# Editing an antibody Fv against a carrier domain-containing protein

The target was a carrier domain-containing protein from the FCB group.

Target sequence: MGDIMQDKLIDFIRDEFLDDPDTELDIDTKLISSGMIDSFSLVSLQRFIEQEFGKKIPAPRITAQSFDTVRQMIQIIEQF

Starting Fv, numbered sequentially along each chain: VH: QVQLKQSDAELVKPGASVKISCKASGYPFSSQVSHWVKQKPEQGLDWIGYIRFYNGRAKYNEKFKDKVTLTADKSSSTASMHLNSLTSEDSAVYFCKRVHNGQEYWGQGTTLTVSS VL: DILMTQSHKFMSTSVGDRVSITCKASQDVNKNGAWYQQKPGRSPKVLIYSTSNRQTGVPDRFTGSGSGTDFTLTISNVQSEDLTDYFCQQLVKGHVTFGVGTKLELK

Predicted structure:
């Protein structure tokens, strides 16, 4: 379950926000603080998480700091 | 040493289907995607698409969307390209390509000849 | 689709010369241009990615420049092994397009 979740998140980020499908991206890659994606991407991520995993995460939990890696996203998603 | 080995040259009749495979060896694990490229004699390179190993999802050049189906098998580190309804326009060399640790690796090419 | 146009299908040069191969994209591709070399009977080899970054193992005589729609591969001090085919490539949102190629020949 967790491995499926991380792969879906990583694929969504690559397909939605990146030009190069071969970009190295793992669960610990810094996304927003590195400038790889911007904070407006959080809206799309929230929608994807709700649609794909059925999880409604409170808006205060979804920030540039708390959603800076896929690992962080998973840890928060699993709380709900 | 990382190598991409493609299946042998094929000679097939019009209307048939063919499968071209590309297997990686020397990897500690499979790459994220496998790209496919077509090259006809004295023509440029046509990007066909790629397939993502983890989820089997493919992205296609619209030109090839109805001609090609890409598949991937993580356990064997093998990507495959299926071409249907073959015509003489499909005669070409087909390459697979992957990226591993920032390096590009290309298969040796598979020559497909469609002849009646 | 983004079209990559190489205006010269053939270019003649001599060993030791400096030559520039150009490529034009039909749309702005930012810095997503790349250059490939292909020797007869072999698979393509990337020389330059992201417009100007030389791939590991590629000799210093190969340089890339440009941005947006205009990309140039420059070969200084041409060697005999450089007399082969060169293709430009773009990559935007996972979609790849190659130029038709430029063959570099001995004058």
């Amino acid at each position: 379950m967790g491995d499926i979740m991380q792969d879906k998140l990583i694929d969504f980020i690559r397909d939605e926000f990146l030009d190069d499908p071969d970009t190295e991206l793992d669960i610990d890659t810094k996304l927003i603080s590195s400038g790889m994606i911007d904070s407006f991407s959080l809206v799309s991520l929230q929608r994807f998480i709700e649609q794909e995993f059925g999880k409604k995460i409170p808006a205060p939990r979804i920030t540039a700091q708390s959603f800076d890696t896929v690992r962080q996203m998973i840890q928060i998603i699993e709380q709900f | 040493q990382v190598q991409l080995k493609q299946s042998d040259a094929e000679l097939v009749k019009p209307g048939a289907s063919v499968k071209i495979s590309c297997k990686a060896s020397g990897y500690p694990f499979s790459s994220q995607v496998s790209h496919w490229v077509k090259q006809k004699p004295e023509q440029g390179l046509d990007w066909i698409g790629y397939i993502r190993f983890y989820n089997g999802r493919a992205k296609y050049n619209e030109k090839f969307k109805d001609k090609v189906t890409l598949t991937a098998d993580k356990s064997s580190s093998t990507a495959s390209m299926h071409l249907n309804s073959l015509t003489s326009e499909d005669s070409a060399v087909y390459f697979c390509k992957r990226v591993h640790n920032g390096q590009e690796y290309w298969g040796q090419g598979t020559t497909l000849t469609v002849s009646s | 689709d983004i079209l990559m146009t190489q205006s010269h299908k053939f270019m003649s040069t001599s060993v030791g010369d400096r030559v520039s191969i150009t490529c034009k994209a039909s749309q702005d591709v930012n810095k997503n241009g790349a250059w490939y070399q292909q020797k007869p009977g072999r698979s393509p080899k990337v020389l330059i990615y992201s417009t100007s970054n030389r791939q590991t193992g590629v000799p210093d005589r190969f340089t890339g420049s440009g941005s947006g729609t205009d990309f140039t591969l420059t070969i200084s001090n041409v060697q005999s092994e450089d007399l082969t085919d060169y293709f430009c490539q773009q990559l935007v949102k996972g979609h790849v397009t190659f130029g038709v190629g430029t063959k570099l020949e001995l004058k």

All structures and effects described here were computed from predicted interfaces, not measured.

## Candidate 1: H:R52Y

H:R52Y, in CDR-H2, was predicted to boost binding over the starting design (H: and L: mark the binder's heavy and light chains; target residues have no prefix). The arginine had formed salt bridges with D11 and D15, but its positive charge lay close to that of R14. Tyrosine rested against R14 instead. Elsewhere, H:Q32 gained a hydrogen bond to the L25 backbone, H:H35 packed against D22, and H:K97 paired with D22's charge.

An aromatic ring can lie along an arginine without repelling it, which probably helped outweigh the lost salt bridges. This candidate became the baseline.

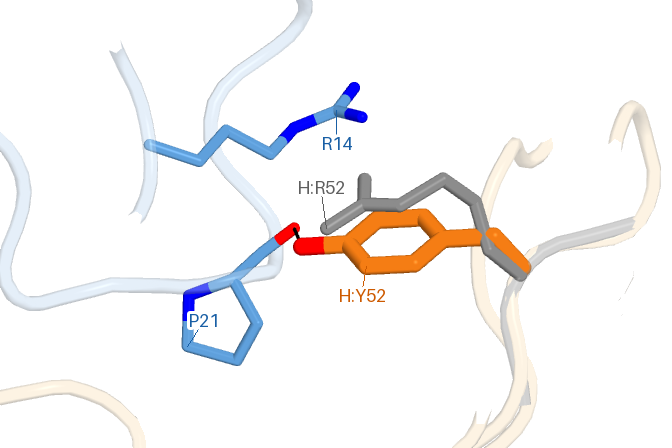
H:R52Y near R14 and P21, with the old binder laid onto the new pose, the old side chain gray, the new one orange and target residues blue. Only one of the repeated predictions is pictured each time, with dashes for its possible hydrogen bonds; a bond that most other predictions lack is treated as absent in the text.

## Candidate 2: H:V33E, H:Y50H, H:Y54E, H:N55S

With H:V33E, H:Y50H, H:Y54E and H:N55S, the Fv was expected to be a much weaker binder, and the baseline stood. H:Y50 had lain against P21 and H:Y54 against D7, while the other edited residues only grazed the target. The candidate could not be placed reliably. Glutamates introduced near D22 and D7 may have been repelled, but no single edit could be blamed.

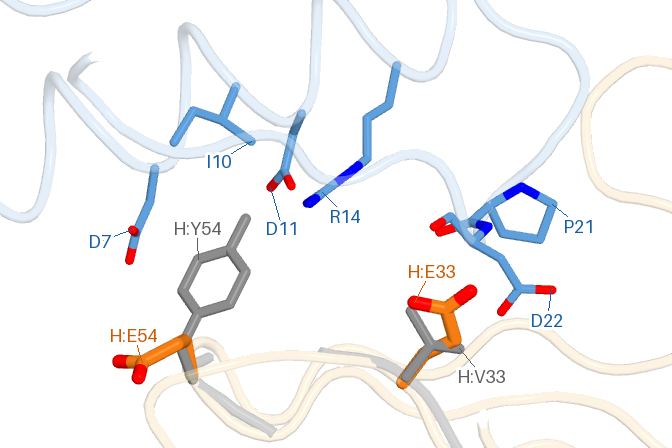
H:V33E and H:Y54E, shown with D7, D11, R14, P21 and D22.

## Candidate 3: H:Y52F

H:Y52F left predicted binding about the same and was not kept. Phenylalanine preserved the contact with R14 and also reached P21. H:Y54 picked up I10, while L:N32 lost its hydrogen bond to D19. The ring, more than the hydroxyl, appeared to be the useful part of H:Y52.

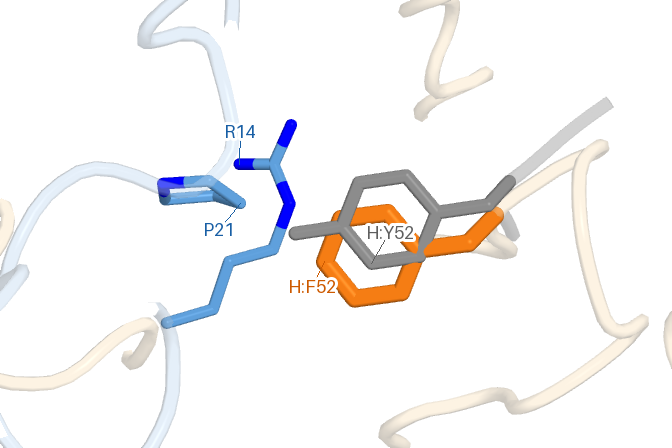
H:Y52F beside R14 and P21.

## Candidate 4: H:Y50M, H:Y52V, L:V92Y

Together, H:Y50M, H:Y52V and L:V92Y were predicted to diminish binding sharply and were dropped. The CDR-H2 tyrosines had covered P21 and R14, whereas L:V92 in CDR-L3 had only brushed D19. Flexible methionine and short valine lack a ring's flat face, a plausible cost, though no dependable structure emerged to confirm it.

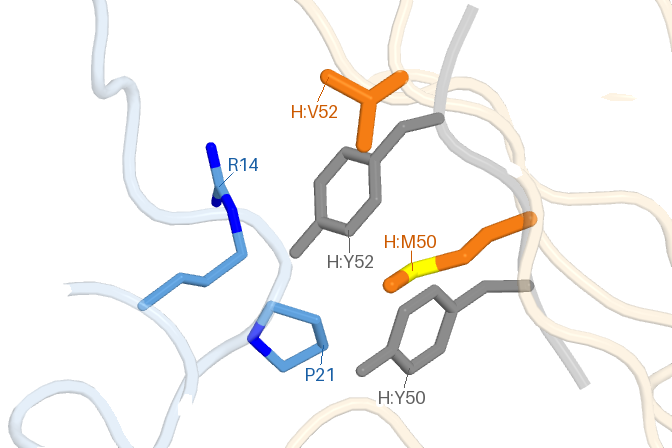
H:Y52V and H:Y50M with R14 and P21.

## Candidate 5: H:S30P

The CDR-H1 edit H:S30P made little difference to predicted binding, so serine stayed. Neither residue held a consistent contact with the target. H:Y54 gained contact with I10, and the hydrogen bonds from L:N32 to D19 and from L:K93 to the E16 backbone disappeared. The loop seemed to tolerate proline's rigidity without profiting from it.

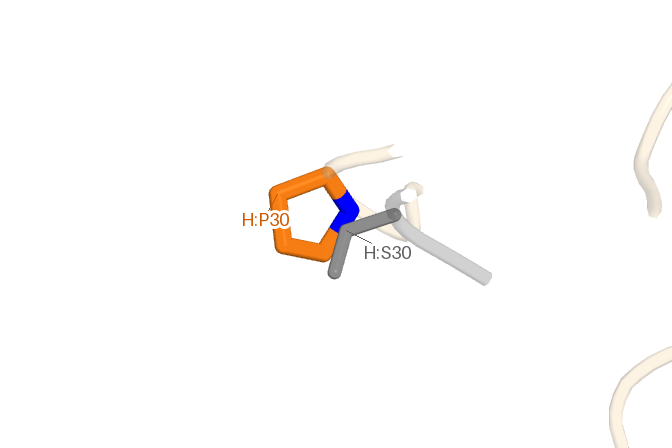
H:S30P, with no target residue near enough to draw.

## Candidate 6: H:Y50F

An Fv carrying H:Y50F was expected to bind about as well as the baseline, which was retained. Both rings sat against P21, and H:Y54 again reached I10. Proline's ring fits well on an aromatic face, an interaction that needs no hydroxyl.

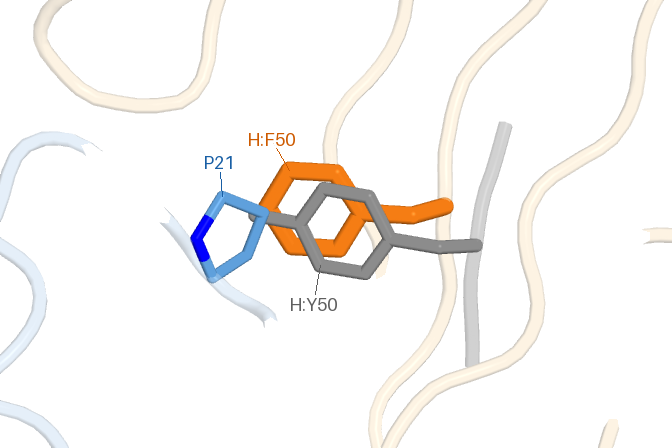
H:Y50F next to P21.

## Candidate 7: H:R57Y

H:R57Y, in CDR-H2, was predicted to diminish binding greatly and was rejected. In the baseline, H:R57 lay against D11 and formed salt bridges with D11 and D15, the helical aspartates once engaged by H:R52. With tyrosine, the binding arrangement became uncertain. The same exchange had helped beside the positive R14; here, facing acids, it probably removed a needed charge.

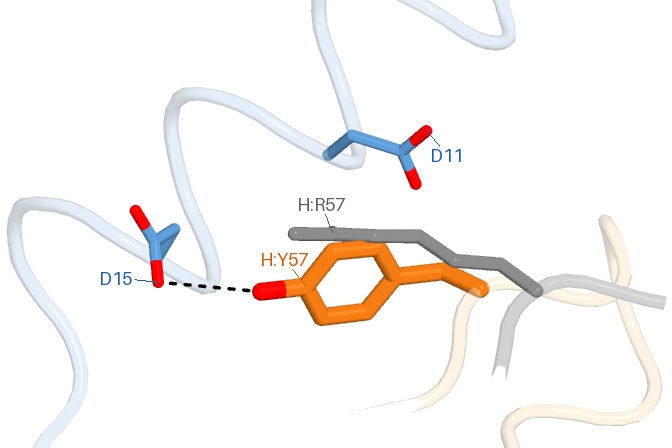
H:R57Y with D11 and D15.

## Candidate 8: H:Y52L, H:Y54L, H:V99I

Combining H:Y52L, H:Y54L and H:V99I gave what was expected to be a far weaker binder, and none was kept. The original residues had met R14, D7 and, from CDR-H3, D22, respectively. Their replacements could not be located with confidence. Leucine may have substituted poorly for flat rings, or isoleucine may have crowded D22; this candidate could not separate those possibilities.

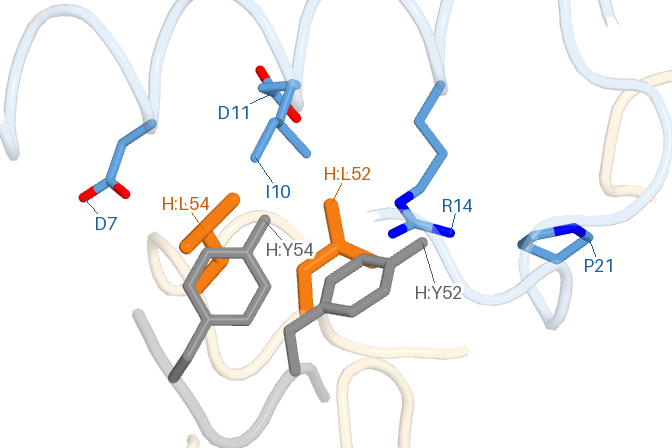
H:Y54L and H:Y52L with D7, I10, D11, R14 and P21.

## Candidate 9: H:Y54W

Enlarging the ring with H:Y54W was predicted to diminish binding, so tyrosine remained. Tryptophan kept the contact with D7 and added I10, but the salt bridge between H:K97 and D22 was lost. The extra bulk may have shifted the Fv, gaining local contact at a cost elsewhere.

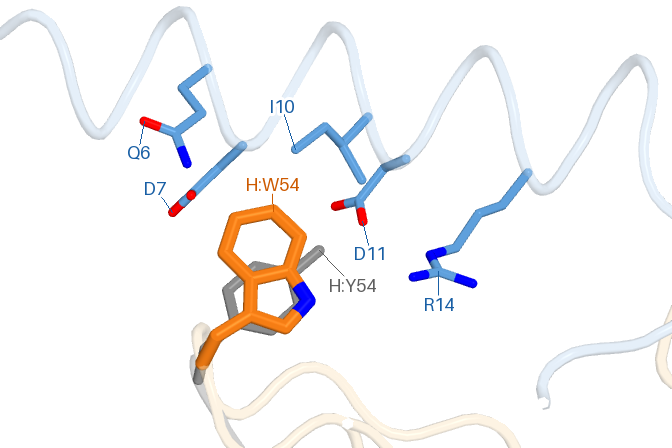
H:Y54W among Q6, D7, I10, D11 and R14.

## Candidate 10: H:Y52D

H:Y52D was expected to make a weaker binder and was discarded. Although aspartate could in principle pair with R14, it gave up the tyrosine's packing there and sat near the equally negative D11. H:V33 gained packing with P21, but light-chain hydrogen bonds to D19 and the E16 backbone were lost. With D11 and R14 both close, either charge at this position apparently met a repulsive neighbor.

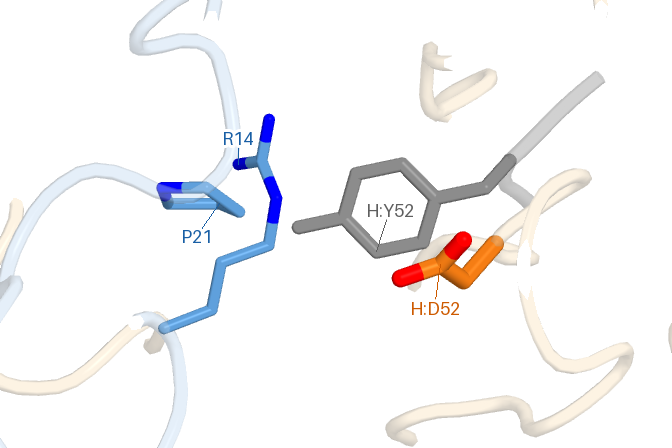
H:Y52D near R14 and P21.

## Candidate 11: L:V92W

Predicted binding was essentially unchanged by L:V92W, and the edit was not adopted. Tryptophan turned a glancing touch on D19 into fuller packing. Covering more of this charged loop residue with a large, mostly nonpolar group seemed to offer little.

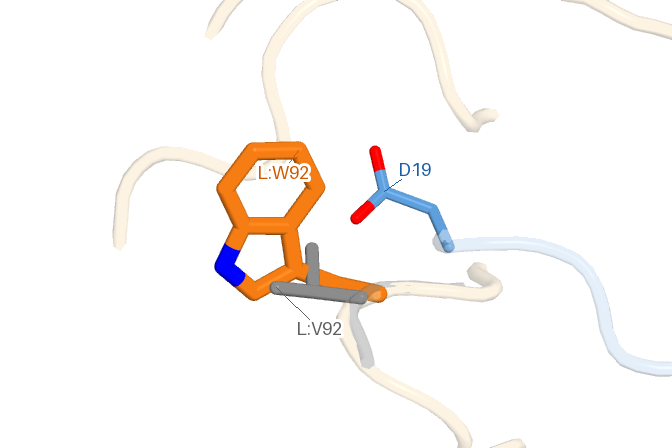
L:V92W beside D19.

## Candidate 12: H:R57Y, H:V99R, L:V92H, L:K93Y

The set H:R57Y, H:V99R, L:V92H and L:K93Y was predicted to diminish binding severely, leaving the baseline in place. It removed the charge facing D11 and D15, the valine against D22, and the lysine bonded to the E16 backbone. No trustworthy arrangement showed what replaced them. H:R57Y alone had been very costly, so little could be learned about its companions.

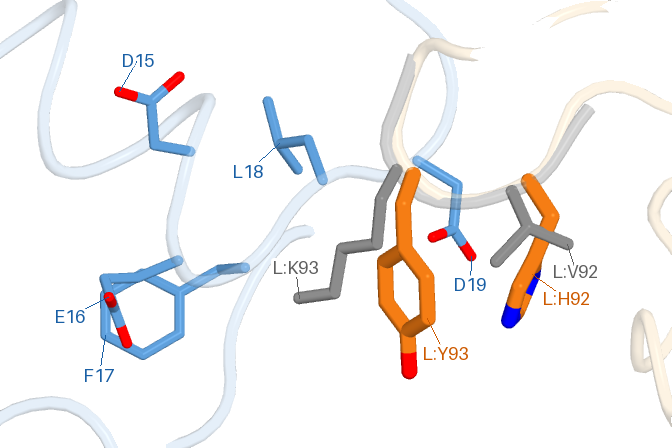
L:K93Y and L:V92H along target residues D15 to D19.

## Candidate 13: H:Y50W, H:N55H, L:V92I

With H:Y50W, H:N55H and L:V92I, a weaker binder was expected, and the edits were set aside. All enlarged their side chains: H:Y50 had rested on P21, H:N55 had skimmed D7 and D11, and L:V92 had scarcely reached D19. Crowding was possible, but the modelled complex was too uncertain to explain the loss.

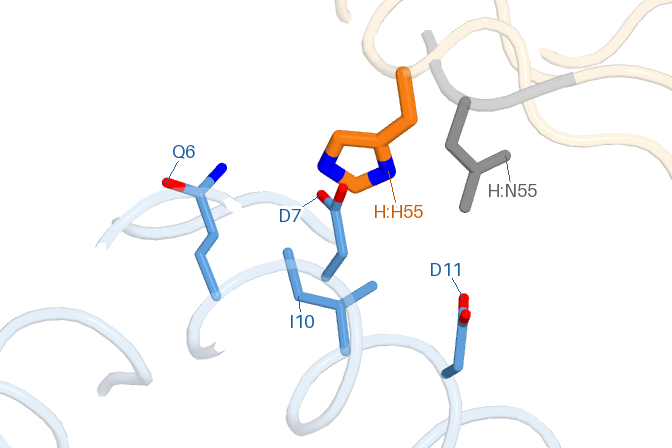
H:N55H with Q6, D7, I10 and D11.

## Candidate 14: H:S30L, H:Y52F, L:L91V, L:G94A

H:S30L, H:Y52F, L:L91V and L:G94A were jointly predicted to diminish binding and were not carried forward. In CDR-L3, L:L91 had spanned D19, D20 and P21, whereas the shorter valine only grazed D19 and P21. L:A94 kept the backbone hydrogen bond to D19 and added contact with P21. H:F52 stayed on R14, and H:L30 found no lasting partner.

H:Y54 and H:N55 gained packing, but L:K93 lost its bond to E16. Reduced coverage of the target loop was a reasonable explanation, although L:L91V was never tried alone.

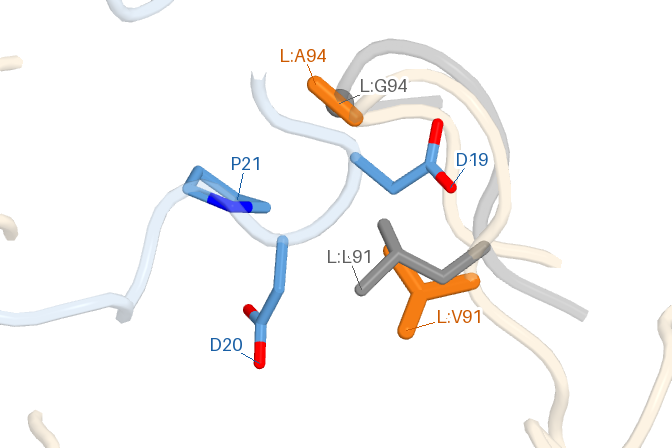
L:L91V and L:G94A with D19, D20 and P21.

## Candidate 15: H:P28I, H:S31R, H:N55V

Combining H:P28I, H:S31R and H:N55V gave what was expected to be a stronger binder, and it became the baseline. In CDR-H1, H:S31 had lacked a stable partner; arginine lay against Q6, formed a salt bridge with D7 and hydrogen-bonded to R14 through its own backbone. H:V55 packed against D7 and K8, where asparagine had made only marginal contact with the helix. H:I28, like the proline before it, remained unengaged.

H:V33 settled against R14 and P21, and H:Y52 bonded to D7, while H:Q32 lost its hydrogen bonds to R14 and L25. Better charge pairing and closer packing plausibly contributed, but the credit belonged to the group.

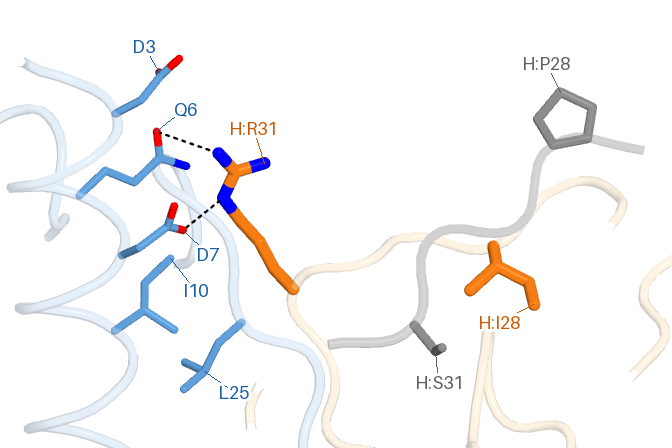
H:S31R and H:P28I with D3, Q6, D7, I10 and L25.

## Candidate 16: L:K93S

L:K93S was predicted to diminish binding greatly, so lysine was retained. Both residues made the same backbone hydrogen bond to D19, and local contacts therefore did not explain the drop. Farther away, H:V33 lost R14 and H:Y52 lost D7, despite new packing of H:Q32 with E24 and L:L91 with P21. Lysine may have supplied longer-range attraction to this acidic surface.

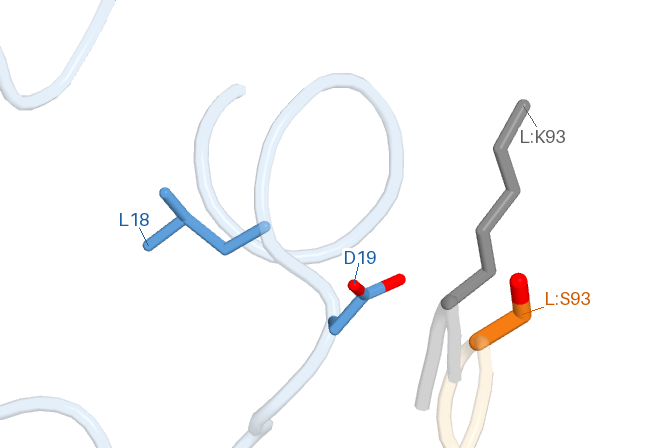
L:K93S beside L18 and D19.

## Candidate 17: L:V29S

The CDR-L1 edit L:V29S was expected to yield a weaker binder, and the baseline held. Neither side chain consistently touched the target, yet H:V33 lost its packing with R14, H:Y52 its hydrogen bond to D7, and H:R57 its packing with D15. Any effect was presumably indirect, perhaps through reduced nonpolar support for the loop.

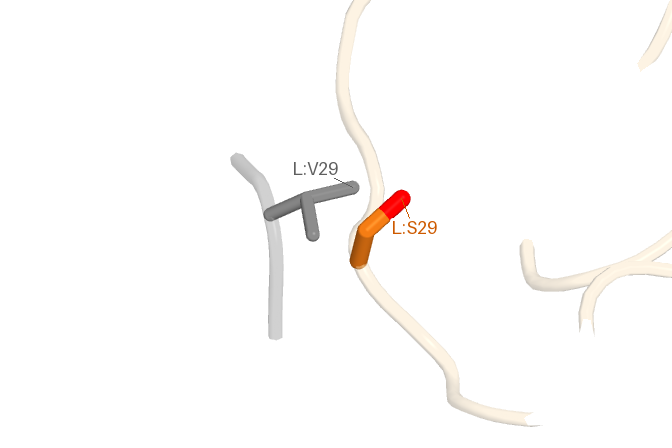
L:V29S, with no target residue close enough to show.

## Candidate 18: H:Q32L, H:V33G, L:V29S, L:V92Y

Together, H:Q32L, H:V33G, L:V29S and L:V92Y were predicted to boost binding, and all were kept. In CDR-H1, H:Q32 had hydrogen-bonded to E24; leucine instead lay across R14, D22 and E24. H:G33 gave up valine's contacts with R14 and P21. Neither L:S29 nor L:Y92 steadily engaged the target.

H:Y50 gained hydrogen bonds to D22 and the P21 backbone, and H:R31 packed against D7, while H:H35 lost its packing with D22 and H:Y52 left D7. Leucine may have suited the carbon stems of the charged side chains, with glycine making room for the target loop to settle. No edit's share was isolated, and L:V29S, unfavorable alone, may simply have been outweighed.

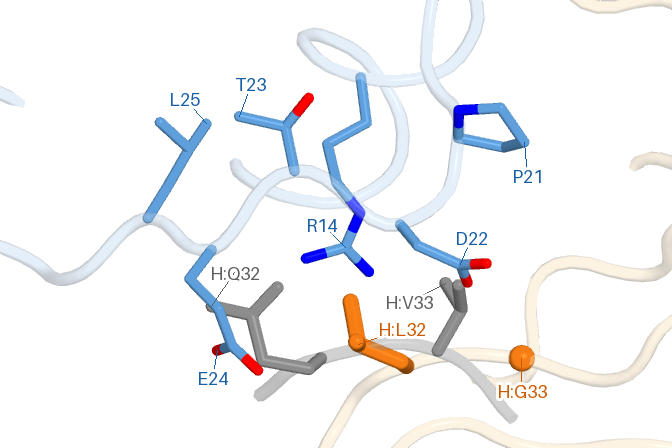
H:Q32L and H:V33G with R14 and target residues P21 to L25.

## The resulting design

Candidate 18 was the best overall and was expected to be a far stronger binder than the start, with moderate confidence in its modelled interface. It carried H:P28I, H:S31R, H:Q32L, H:V33G, H:R52Y, H:N55V, L:V29S and L:V92Y.

Final sequence: VH: QVQLKQSDAELVKPGASVKISCKASGYIFSRLGSHWVKQKPEQGLDWIGYIYFYVGRAKYNEKFKDKVTLTADKSSSTASMHLNSLTSEDSAVYFCKRVHNGQEYWGQGTTLTVSS VL: DILMTQSHKFMSTSVGDRVSITCKASQDSNKNGAWYQQKPGRSPKVLIYSTSNRQTGVPDRFTGSGSGTDFTLTISNVQSEDLTDYFCQQLYKGHVTFGVGTKLELK

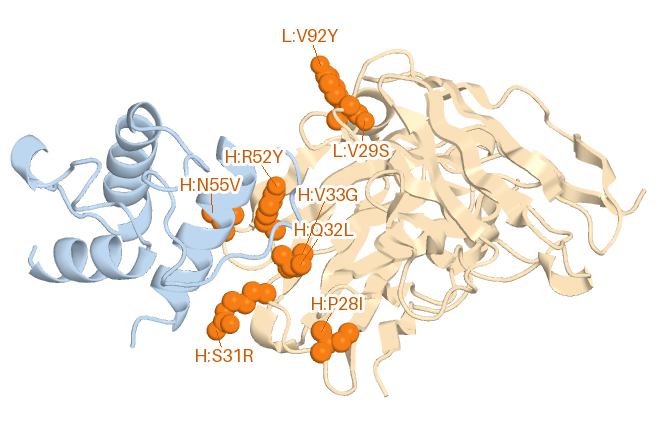
The whole final complex, with the target pale blue, the binder pale orange and side chains that differ from the start as orange spheres.

## What the predictions favored against this target

The predictions favored positive charge facing the target's acidic helical residues. In the final model, H:R31 paired with D7, H:R57 with D15 and E16, and H:K59 with D15. Between D11 and R14, a neutral aromatic ring was preferred, with phenylalanine about as good as H:Y52. H:Y54 and H:V55 added packing around D11 and bonded to it through their backbones.

The loop from D19 to E24 was held mainly by nonpolar packing and hydrogen bonds. H:L32, H:V99 and L:L91 supplied aliphatic surfaces, H:Y50 offered a ring to P21, H:Y50 and H:H35 bonded to D22, and L:G94 met D19 backbone to backbone.

The predictions argued against either charge in place of H:Y52, against giving up H:R57 or L:K93, and against enlarging H:Y54 to tryptophan. Less directly, grouped edits cautioned against adding acids near the target's aspartates, replacing the CDR-H2 rings with aliphatic side chains, or shortening L:L91.